The target is poly [ADP-ribose] polymerase from Osteoglossocephalai.

Target sequence: MTDYHTKCLEVIKRKHAVDVQVQGTIIAVSGFKDYVTAAISDVKLLLENISNAVSDKEILKTVQWVHHNPITSKAKAYSTDAIVFIENAWRMKLKKVDILFDNQPHIINFEKMQEYNIASGKSGFFCCCFLVVQVEKLMNRLLYNQYKLKKASVLQHSTQPVVERVLYHGTSEGSVKEICVHGFNRSFSTVYGQGVYFAVNSALSVQDQYSPPNADGYKFIFASKVLTGDFTKGCHSMKTAPLKETGDIPLRYDSVTDDITKPTMFVIFNDTQAFPEYLITWGSSTTSCLCLLRRTRTLGATQQS

Starting binder sequence: MRVLVILRIISDPDEDQEKLVEDIEEMLERFAEENPGVLSITYISDGDDDFFFVLLDNEKDAKKLIKAILKVLSSS

Modelled complex:
């Protein structure tokens, strides 16, 4: 029985106009029959919370519920007892639950994701602060049609059995809309020349220099189809892919890489050689994750023209 | 750390969204059977898009799920 739970019992006494006595592990509720009946459900929920100490440790390892102050835009974690209480209520699919915050009773409404201070009448928000990974399928018909035409051209002349790869491109939030609408143009040039850089392993693309976090701590990574075709080793000063040794028609390599045998990255020099297929938003945040996710959905919709 | 994986499928009148949603549902059902770290799966369809929300209790299972999602999407 914590100090938090003792205070919760005092709130129940006043809310239902009943007497509540703690007798070791027994909580006795007395008063008029209708008032006692109403108080019993609140007492049962409190008892379930108190009796689940092992489950409480598991919850506290994986879950953090926070209060969001709408005036200051600051987040404050609920007490550990309150976090467990909110999480258990959420897992039980309750529509609302009463908690203590700053020693005052508040109503948590899971349907609205809203917190209401009963004494003051003030409203706020609450959320679960956790790691968010969002995967959005992108549909830009113009870019896709241009990519398909380039793919047919690459297939016609390629000596490689694999001409297309799924590769990753990290970027800033400010560049996401441009890439979704216009694709990967050469303004995104990288270390290996004047082309556009793509990583084989997405772990490289999560580095801050490639995917700087936005104000909320989220990073942006495209998973793209890329026409690597015939490739060779590149260097830092290249503005175009080098010429192939062909007998009939002078053709350029389709891309360059850091290592011909075990590539870790590729660079392309033609805007139509890559197609942004998925946007991956990655990170953790102390702000409302559900509200943030609603705002990011509009980035995919701007691709339809 | 708990992870929320969101899959958003943008409405496309020229493609069979129902088949894609079925393929994803089948994959998610099997994934949840094989990976006890999956806490909940929610499907929401609004007038424009289809959403899958998958709550997991760890990052390892979330990484596996992202790979599985991309595999299903790339085969359609």
């Amino acid at each position: 029985m914590t100090d938090y739970h003792t205070k919760c019992l005092e709130v129940i006494k006043r809310k239902h106009a009943v007497d509540v006595q703690v007798q070791g592990t027994i909580i006795a509720v007395s008063g008029f029959k209708d008032y006692v009946t109403a108080a019993i459900s609140d007492v049962k929920l409190l008892l379930e919370n108190i009796s689940n100490a092992v489950s409480d440790k598991e919850i506290l390892k994986t879950v953090q519920w926070v209060h969001h102050n709408p005036i200051t835009s600051k987040a404050k974690a609920y007490s550990t007892d309150a976090i467990v209480f909110i999480e258990n209520a959420w897992r039980m699919k309750l529509k609302k639950v009463d908690i203590l915050f700053d020693n005052q009773p508040h109503i948590i409404n899971f349907e609205k994701m809203q917190e209401y201070n009963i004494a003051s009448g003030k409203s706020g928000f609450f959320c679960c602060c956790f790691l968010v990974v969002q995967v959005e399928k992108l549909m830009n018909r113009l870019l896709y049609n241009q990519y398909k035409l380039k793919k047919a051209s690459v297939l016609q002349h390629s000596t490689q059995p694999v001409v297309e790869r799924v590769l990753y491109h990290g970027t800033s939030e400010g560049s996401v809309k441009e890439i979704c609408v216009h694709g990967f143009n050469r303004s995104f040039s990288t270390v290996y020349g004047q082309g556009v850089y793509f990583a084989v392993n997405s772990a490289l693309s999560v580095q801050d220099q490639y995917s700087p976090p936005n104000a909320d701590g989220y990073k942006f990574i495209f998973a793209s189809k890329v026409l690597t075709g015939d490739f060779t080793k590149g260097c830092h000063s290249m503005k175009t892919a080098p010429l192939k040794e062909t007998g009939d028609i002078p053709l350029r390599y389709d891309s360059v890489t850091d290592d011909i045998t075990k590539p870790t990255m590729f660079v392309i020099f033609n805007d139509t050689q890559a197609f942004p297929e998925y946007l991956i938003t990655w990170g953790s945040s102390t702000t409302s994750c559900l509200c943030l996710l609603r705002r990011t959905r509009t980035l995919g919709a701007t691709q339809q023209s | 750390m708990r992870v929320l994986v969101i899959l958003r499928i943008i409405s496309d009148p020229d493609e069979d969204q129902e088949k894609l949603v079925e393929d994803i549902e089948e994959m998610l059902e099997r994934f949840a059977e094989e990976n006890p770290g999956v806490l909940s799966i929610t499907y929401i369809s609004d007038g424009d898009d289809d959403f899958f929300f998958v709550l997991l209790d760890n990052e390892k299972d979330a990484k596996k799920l992202i790979k599985a999602i991309l595999k299903v999407l790339s085969s359609s």

All structures and effects on binding are computed by a model, not measured.

The first trial makes the binder mutations Ile9Tyr and Asp57Glu, and predicted affinity is much higher. Ile9, on the first strand, has no stable partner, whereas the tyrosine lies against target Lys137, plausibly because its ring can cover the lysine's hydrocarbon stem. Loop residue 57 loses a faint contact with target Thr62. The binder also shifts, bringing its Ile66 against target Trp282. Neither mutation can be credited alone, and both pass into the parent, the best design so far.

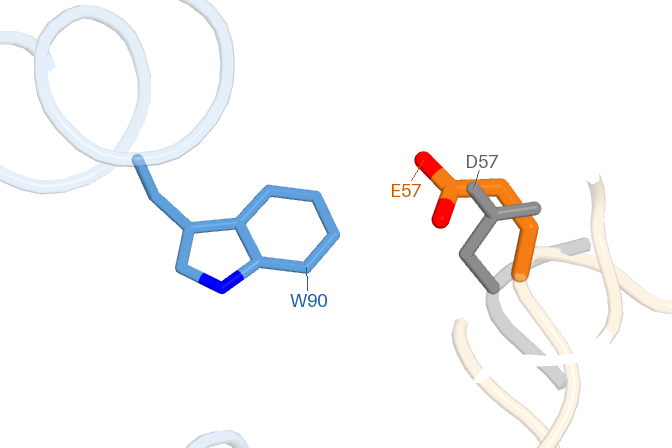
Asp57Glu near target Trp90, with the old binder overlaid on the new pose (old side chain gray, new orange, target blue). Each close-up shows one of several predicted models, with close polar atoms joined by dashes; some don't hold up in repeat predictions, and the text doesn't count them.

Asp23Arg with Glu25Leu leaves predicted binding essentially unchanged. Neither first-helix position engages the target before or after, and a salt bridge from binder Asp14 to target Arg141 disappears without evident cost. The parent stays.

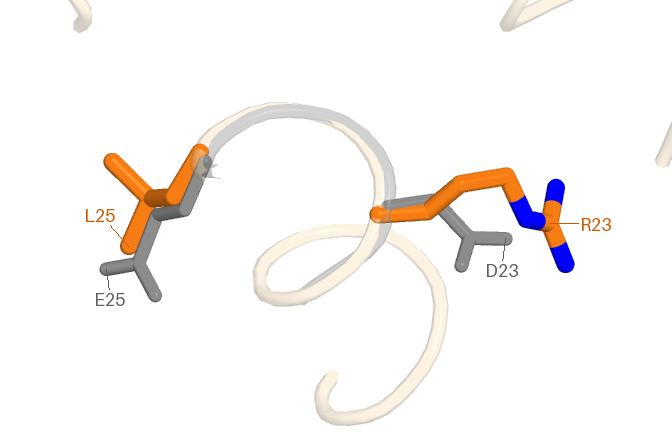
Glu25Leu and Asp23Arg, with the old binder overlaid on the new pose and no target residue near enough to draw.

The third trial combines Met1Phe, Arg8Lys, Ser40Asp and Leu73Ala, and the modelled interface improves. Residue 1 leaves target Phe130 and Leu131 for Thr286. Lys8 keeps the backbone hydrogen bonds to target Val135 and Lys137 but lacks arginine's salt bridge to Glu136, while Asp40 grazes target Thr296. Ala73 still meets target Tyr278, now joined by binder Ile69, perhaps because alanine leaves more room. All four mutations are kept.

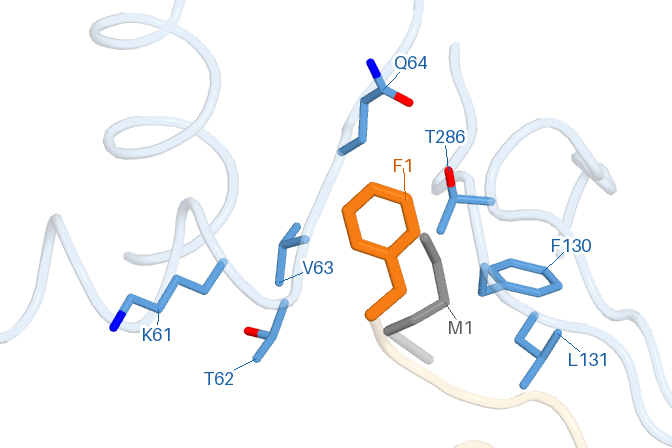
Met1Phe among target residues including Phe130, Leu131 and Thr286.

Phe1Met, a reversion, together with Lys67Glu comes out ahead in the prediction. Methionine returns to the hydrophobic target pair Phe130 and Leu131, and Glu67, in the second helix, brushes target Tyr168. The binder resettles, its Tyr9 and Glu57 forming hydrogen bonds to target Tyr278 and Thr62, respectively. Either mutation could be responsible, and this design becomes the parent.

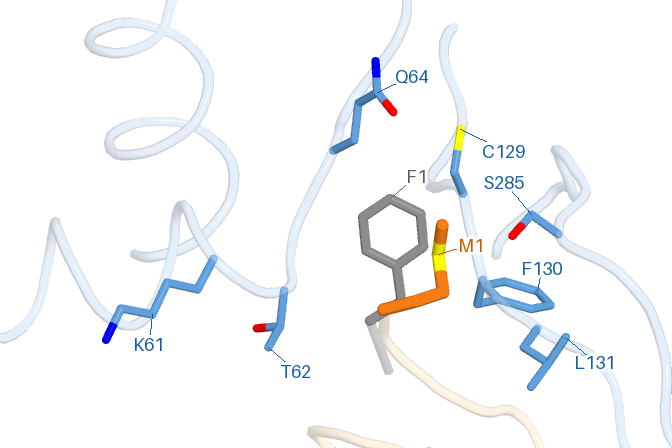
Phe1Met near target Cys129, Phe130 and Leu131.

With Met1Leu, Leu4Ala, Leu39Ala and Leu55Ser, the design is far less likely to bind, by the model. Leu55, on the third strand, rests against target Trp90 and Leu293, and small, polar serine holds neither. Leu1 abandons target Phe130 and Leu131, and Ala39 loses a marginal contact with target Arg91. Ala4 retains its backbone bonds and its contact with target Phe130, so lost hydrophobic packing elsewhere seems the likelier cause. The parent is retained.

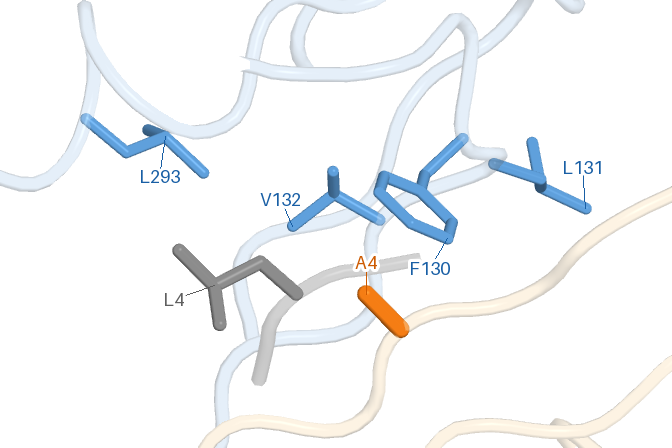
Leu4Ala with target Phe130, Leu131, Val132 and Leu293.

Lys8Met, Ala32Gly, Asp40Pro and Tyr43Leu are predicted to impair binding severely. Met8 keeps the backbone bond to target Val135 but loses the one to Lys137, along with the contact to Glu136. Leu43 no longer reaches target Ala301. Glycine in a helix and proline in a strand may also unsettle the binder's fold, though neither touches the target. None is kept.

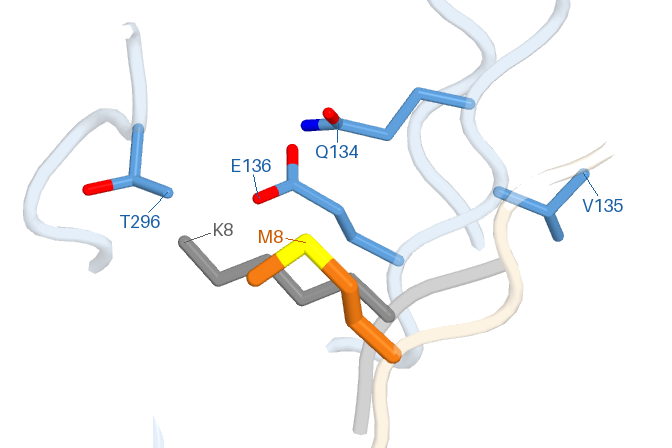
Lys8Met beside target Gln134, Val135, Glu136 and Thr296.

The seventh trial, Glu57Ala with Ile66Ala, comes out far behind in the prediction. Glu57 gives up its hydrogen bond to target Thr62 and its salt bridge to Arg91. Shortening Ile66 removes the second helix's nonpolar contact with target Val135, and the binder moves. This trial cannot separate the polar loss from the hydrophobic one.

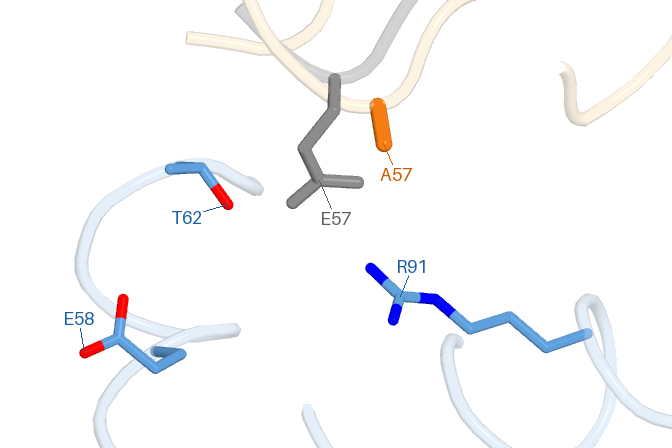
Glu57Ala with target Glu58, Thr62 and Arg91.

For Arg2Glu, Lys8Gln, Leu55Met and Glu57Ala together, predicted affinity is much lower than the parent's. Arg2 lies along target Thr62 and Val63 and pairs with Glu87. Glutamate, whose charge would repel that acid, keeps only a backbone bond to target Leu131. Met55 trades target Trp90 and Leu293 for Phe130, and Ala57 again loses its partners. A new hydrogen bond from Gln8 to target Gln134 evidently fails to compensate.

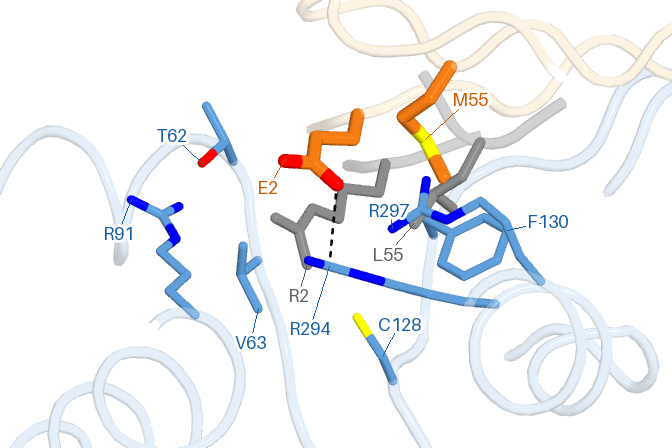
Arg2Glu and Leu55Met near target Thr62, Val63, Arg91 and Phe130.

Ile10Thr with Met27Glu comes out level in the prediction, and the parent stands. Thr10 lets go of target Met139, while helix position 27 has no partner either way. The hydrogen bond from binder Tyr9 to target Tyr278 also disappears. These contacts may be dispensable, or offset by a new salt bridge from binder Lys8 to target Glu136.

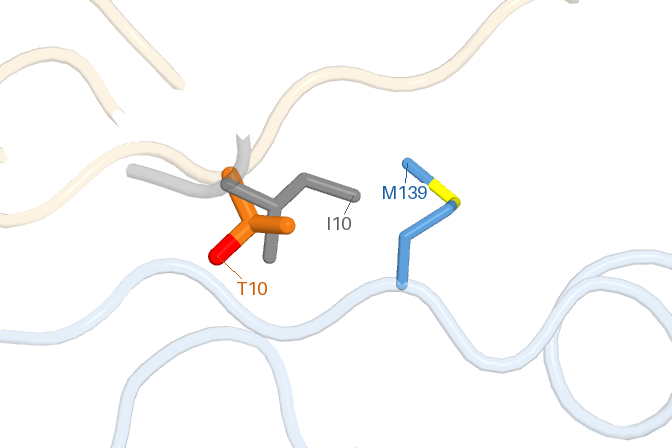
Ile10Thr beside target Met139.

The tenth trial introduces Arg2Glu, Asp16Val, Phe53Tyr and Leu70Phe, and the modelled interface deteriorates. Glu2 again forfeits target Thr62, Val63 and Glu87, and binder Leu55 slips off target Trp90 and Leu293. Phe70 keeps leucine's neighbours, target Val166, Tyr168, Ala223 and Tyr278, and adds Ile280. Val16 and Tyr53 make no lasting contact, leaving the charge reversal as the leading suspect.

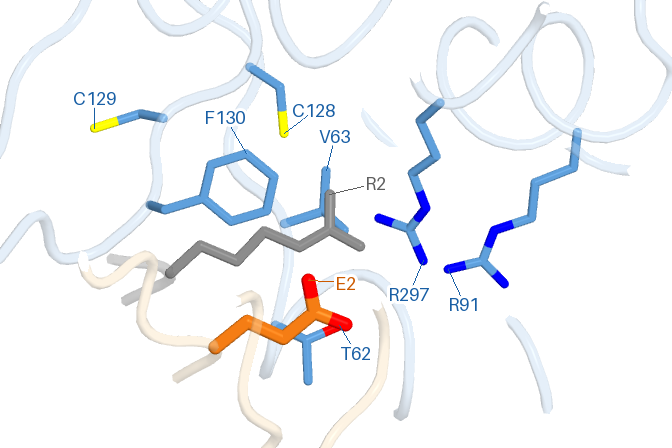
Arg2Glu near target Thr62, Val63, Arg91 and Phe130.

Asp40Glu and Asp46Glu make no appreciable difference to predicted affinity and are not adopted. On the second strand, the longer Glu40 exchanges a glancing contact with target Leu293 for a salt bridge to Lys93, while loop residue 46 remains free. Ion pairs often gain little over solvation by water, which may apply here.

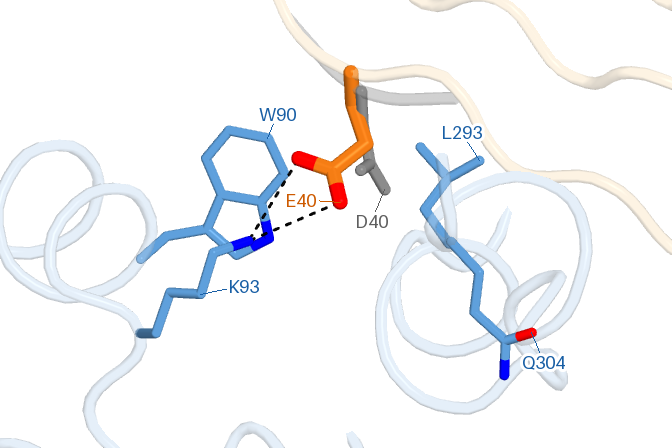
Asp40Glu with target Trp90, Lys93, Leu293 and Gln304.

With Glu25Leu, Leu28Ile, Asp40Gly and Thr42Glu, the design is about as likely to bind, by the model. Residue 25 swaps a hydrogen bond to target Thr302 for nonpolar contact with Leu299, and residue 28 stays out of the interface. Positions 40 and 42 shed only light contacts around target Leu293, suggesting a tolerant periphery. The parent is unchanged.

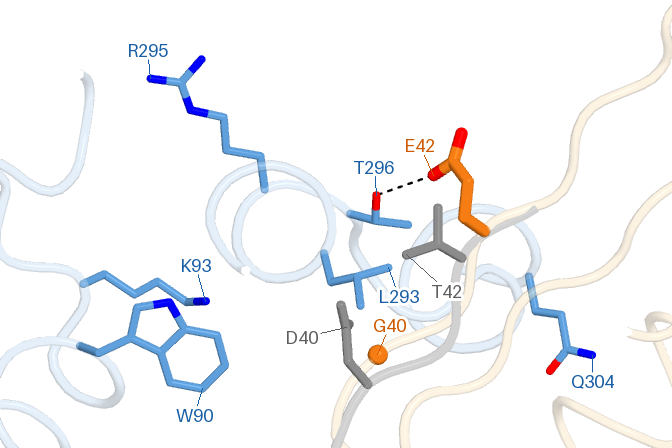
Thr42Glu and Asp40Gly near target Leu293, Arg295 and Thr296.

Asp40Asn with Leu55Gln is predicted to impair binding greatly. Gln55 leaves target Trp90 and Leu293 and only skims the charged Glu58, Glu87 and Arg91 as the binder shifts. Since position 40 has accepted glutamate and glycine, the probable cause is a polar amide replacing leucine against a hydrophobic surface.

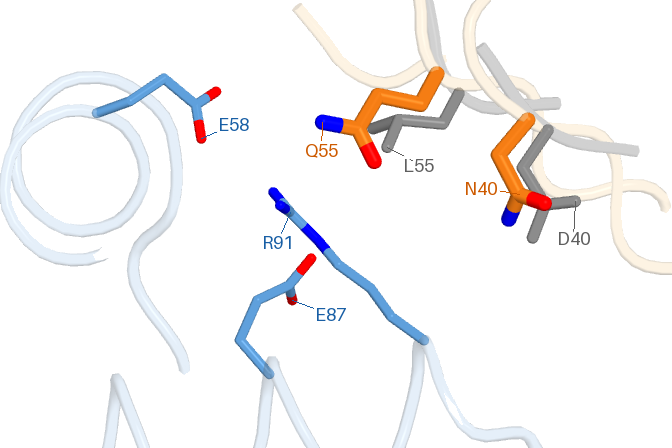
Leu55Gln and Asp40Asn with target Glu58, Glu87 and Arg91, the old binder overlaid on the new pose.

In the next trial, Arg2Pro and Tyr43Met, predicted affinity is lower than the parent's. Pro2 preserves the backbone bond to target Leu131 but loses Thr62, Val63 and Glu87, consistent with its lack of both an amide hydrogen and a long cationic side chain. Met43 loses target Ala301, and binder Leu55 parts from target Trp90.

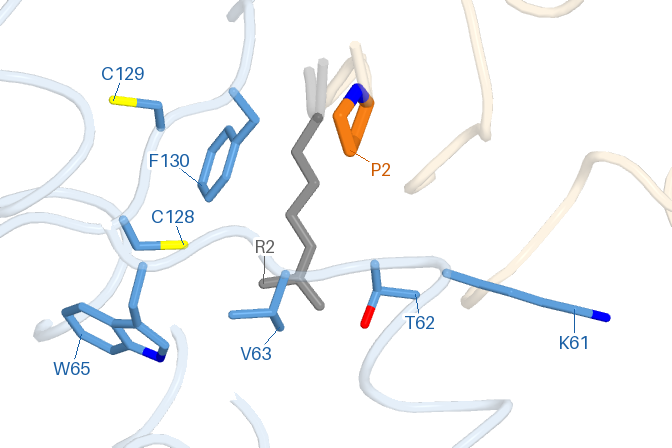
Arg2Pro among target residues including Thr62, Val63 and Phe130.

Arg30Leu, Tyr43Lys, Asp46Ser and Glu57Gln leave the modelled interface about as good as the parent's, which is retained. Positions 30 and 46 remain unengaged, Lys43 loses target Ala301, and Gln57 lacks the bonds to target Thr62 and Arg91. These interactions therefore look optional, pointing to Ile66Ala in the seventh trial and Arg2Pro in the fourteenth as the costlier mutations.

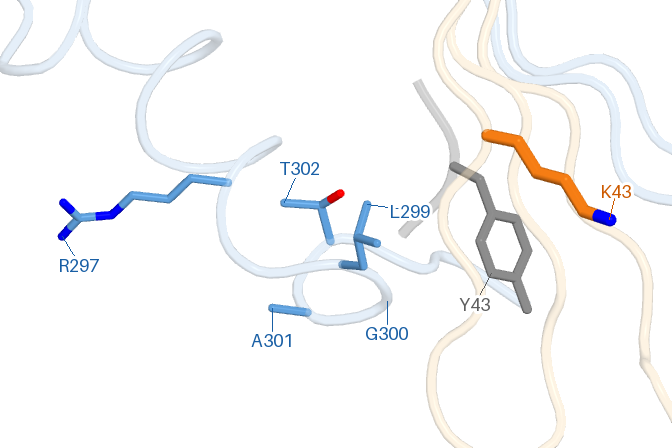
Tyr43Lys near target Leu299, Gly300, Ala301 and Thr302.

Val5Thr with Lys8Asn comes out behind in the prediction. Residue 5 still grazes target Val133 and Val135, and Asn8 keeps lysine's backbone bonds and its contact with target Glu136, so the local contacts do not explain the result. Elsewhere, binder Leu55 loses target Trp90 and binder Leu70 loses target Val166, which may indicate an indirect effect.

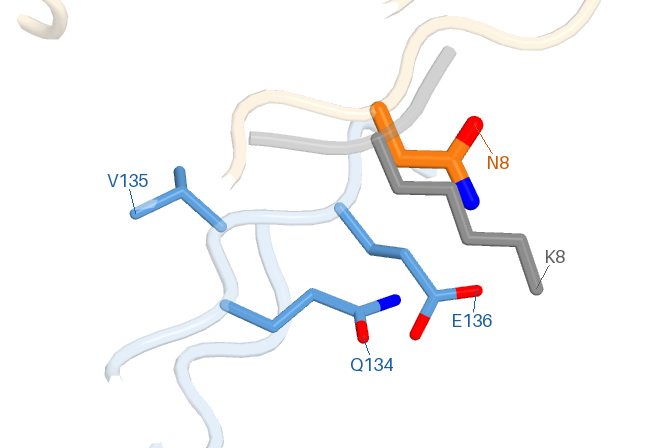
Lys8Asn beside target Gln134, Val135 and Glu136.

The best design overall is the parent established in the fourth trial, carrying Arg8Lys, Ile9Tyr, Ser40Asp, Asp57Glu, Lys67Glu and Leu73Ala. Its interface is confidently modelled, and its predicted affinity is much higher than that of the starting binder.

Final binder sequence: MRVLVILKYISDPDEDQEKLVEDIEEMLERFAEENPGVLDITYISDGDDDFFFVLLENEKDAKKLIEAILKVASSS

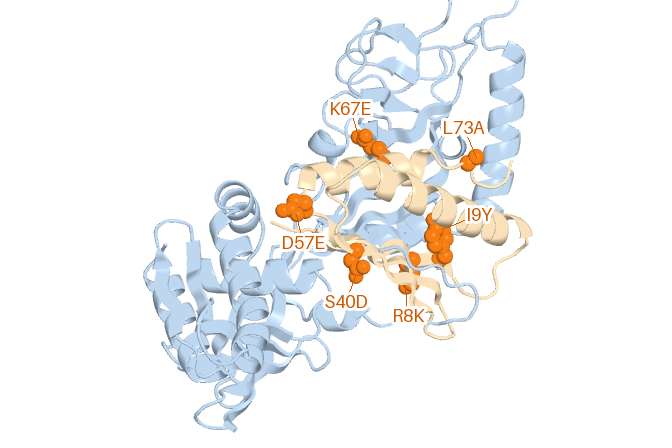
The final complex, with the target pale blue, the binder pale orange and side chains that differ from the start as orange spheres.

The predictions favor a binder whose residues 2, 4, 6 and 8 pair through their backbone with the target strand from Leu131 to Lys137. Around this pairing they favor hydrophobic side chains: leucine at 55 against target Trp90 and Leu293, isoleucine at 66 against Val135, and leucine at 70 among Val166, Tyr168, Ala223 and Tyr278. They also prefer arginine at 2 near target Glu87, lysine or arginine at 8 beside Glu136, tyrosine at 9 against Lys137, and methionine at 1 on Phe130 and Leu131. Each preference is an inference, since no mutation is tested alone.

The changes to avoid, by the model, are replacing binder Leu55, especially with a polar residue, putting an acid or proline at 2, truncating Ile66, and probably removing the positive charge at 8. Binder positions 25, 40, 43 and 46 accept some variation, but new contacts at this periphery bring no clear predicted gain.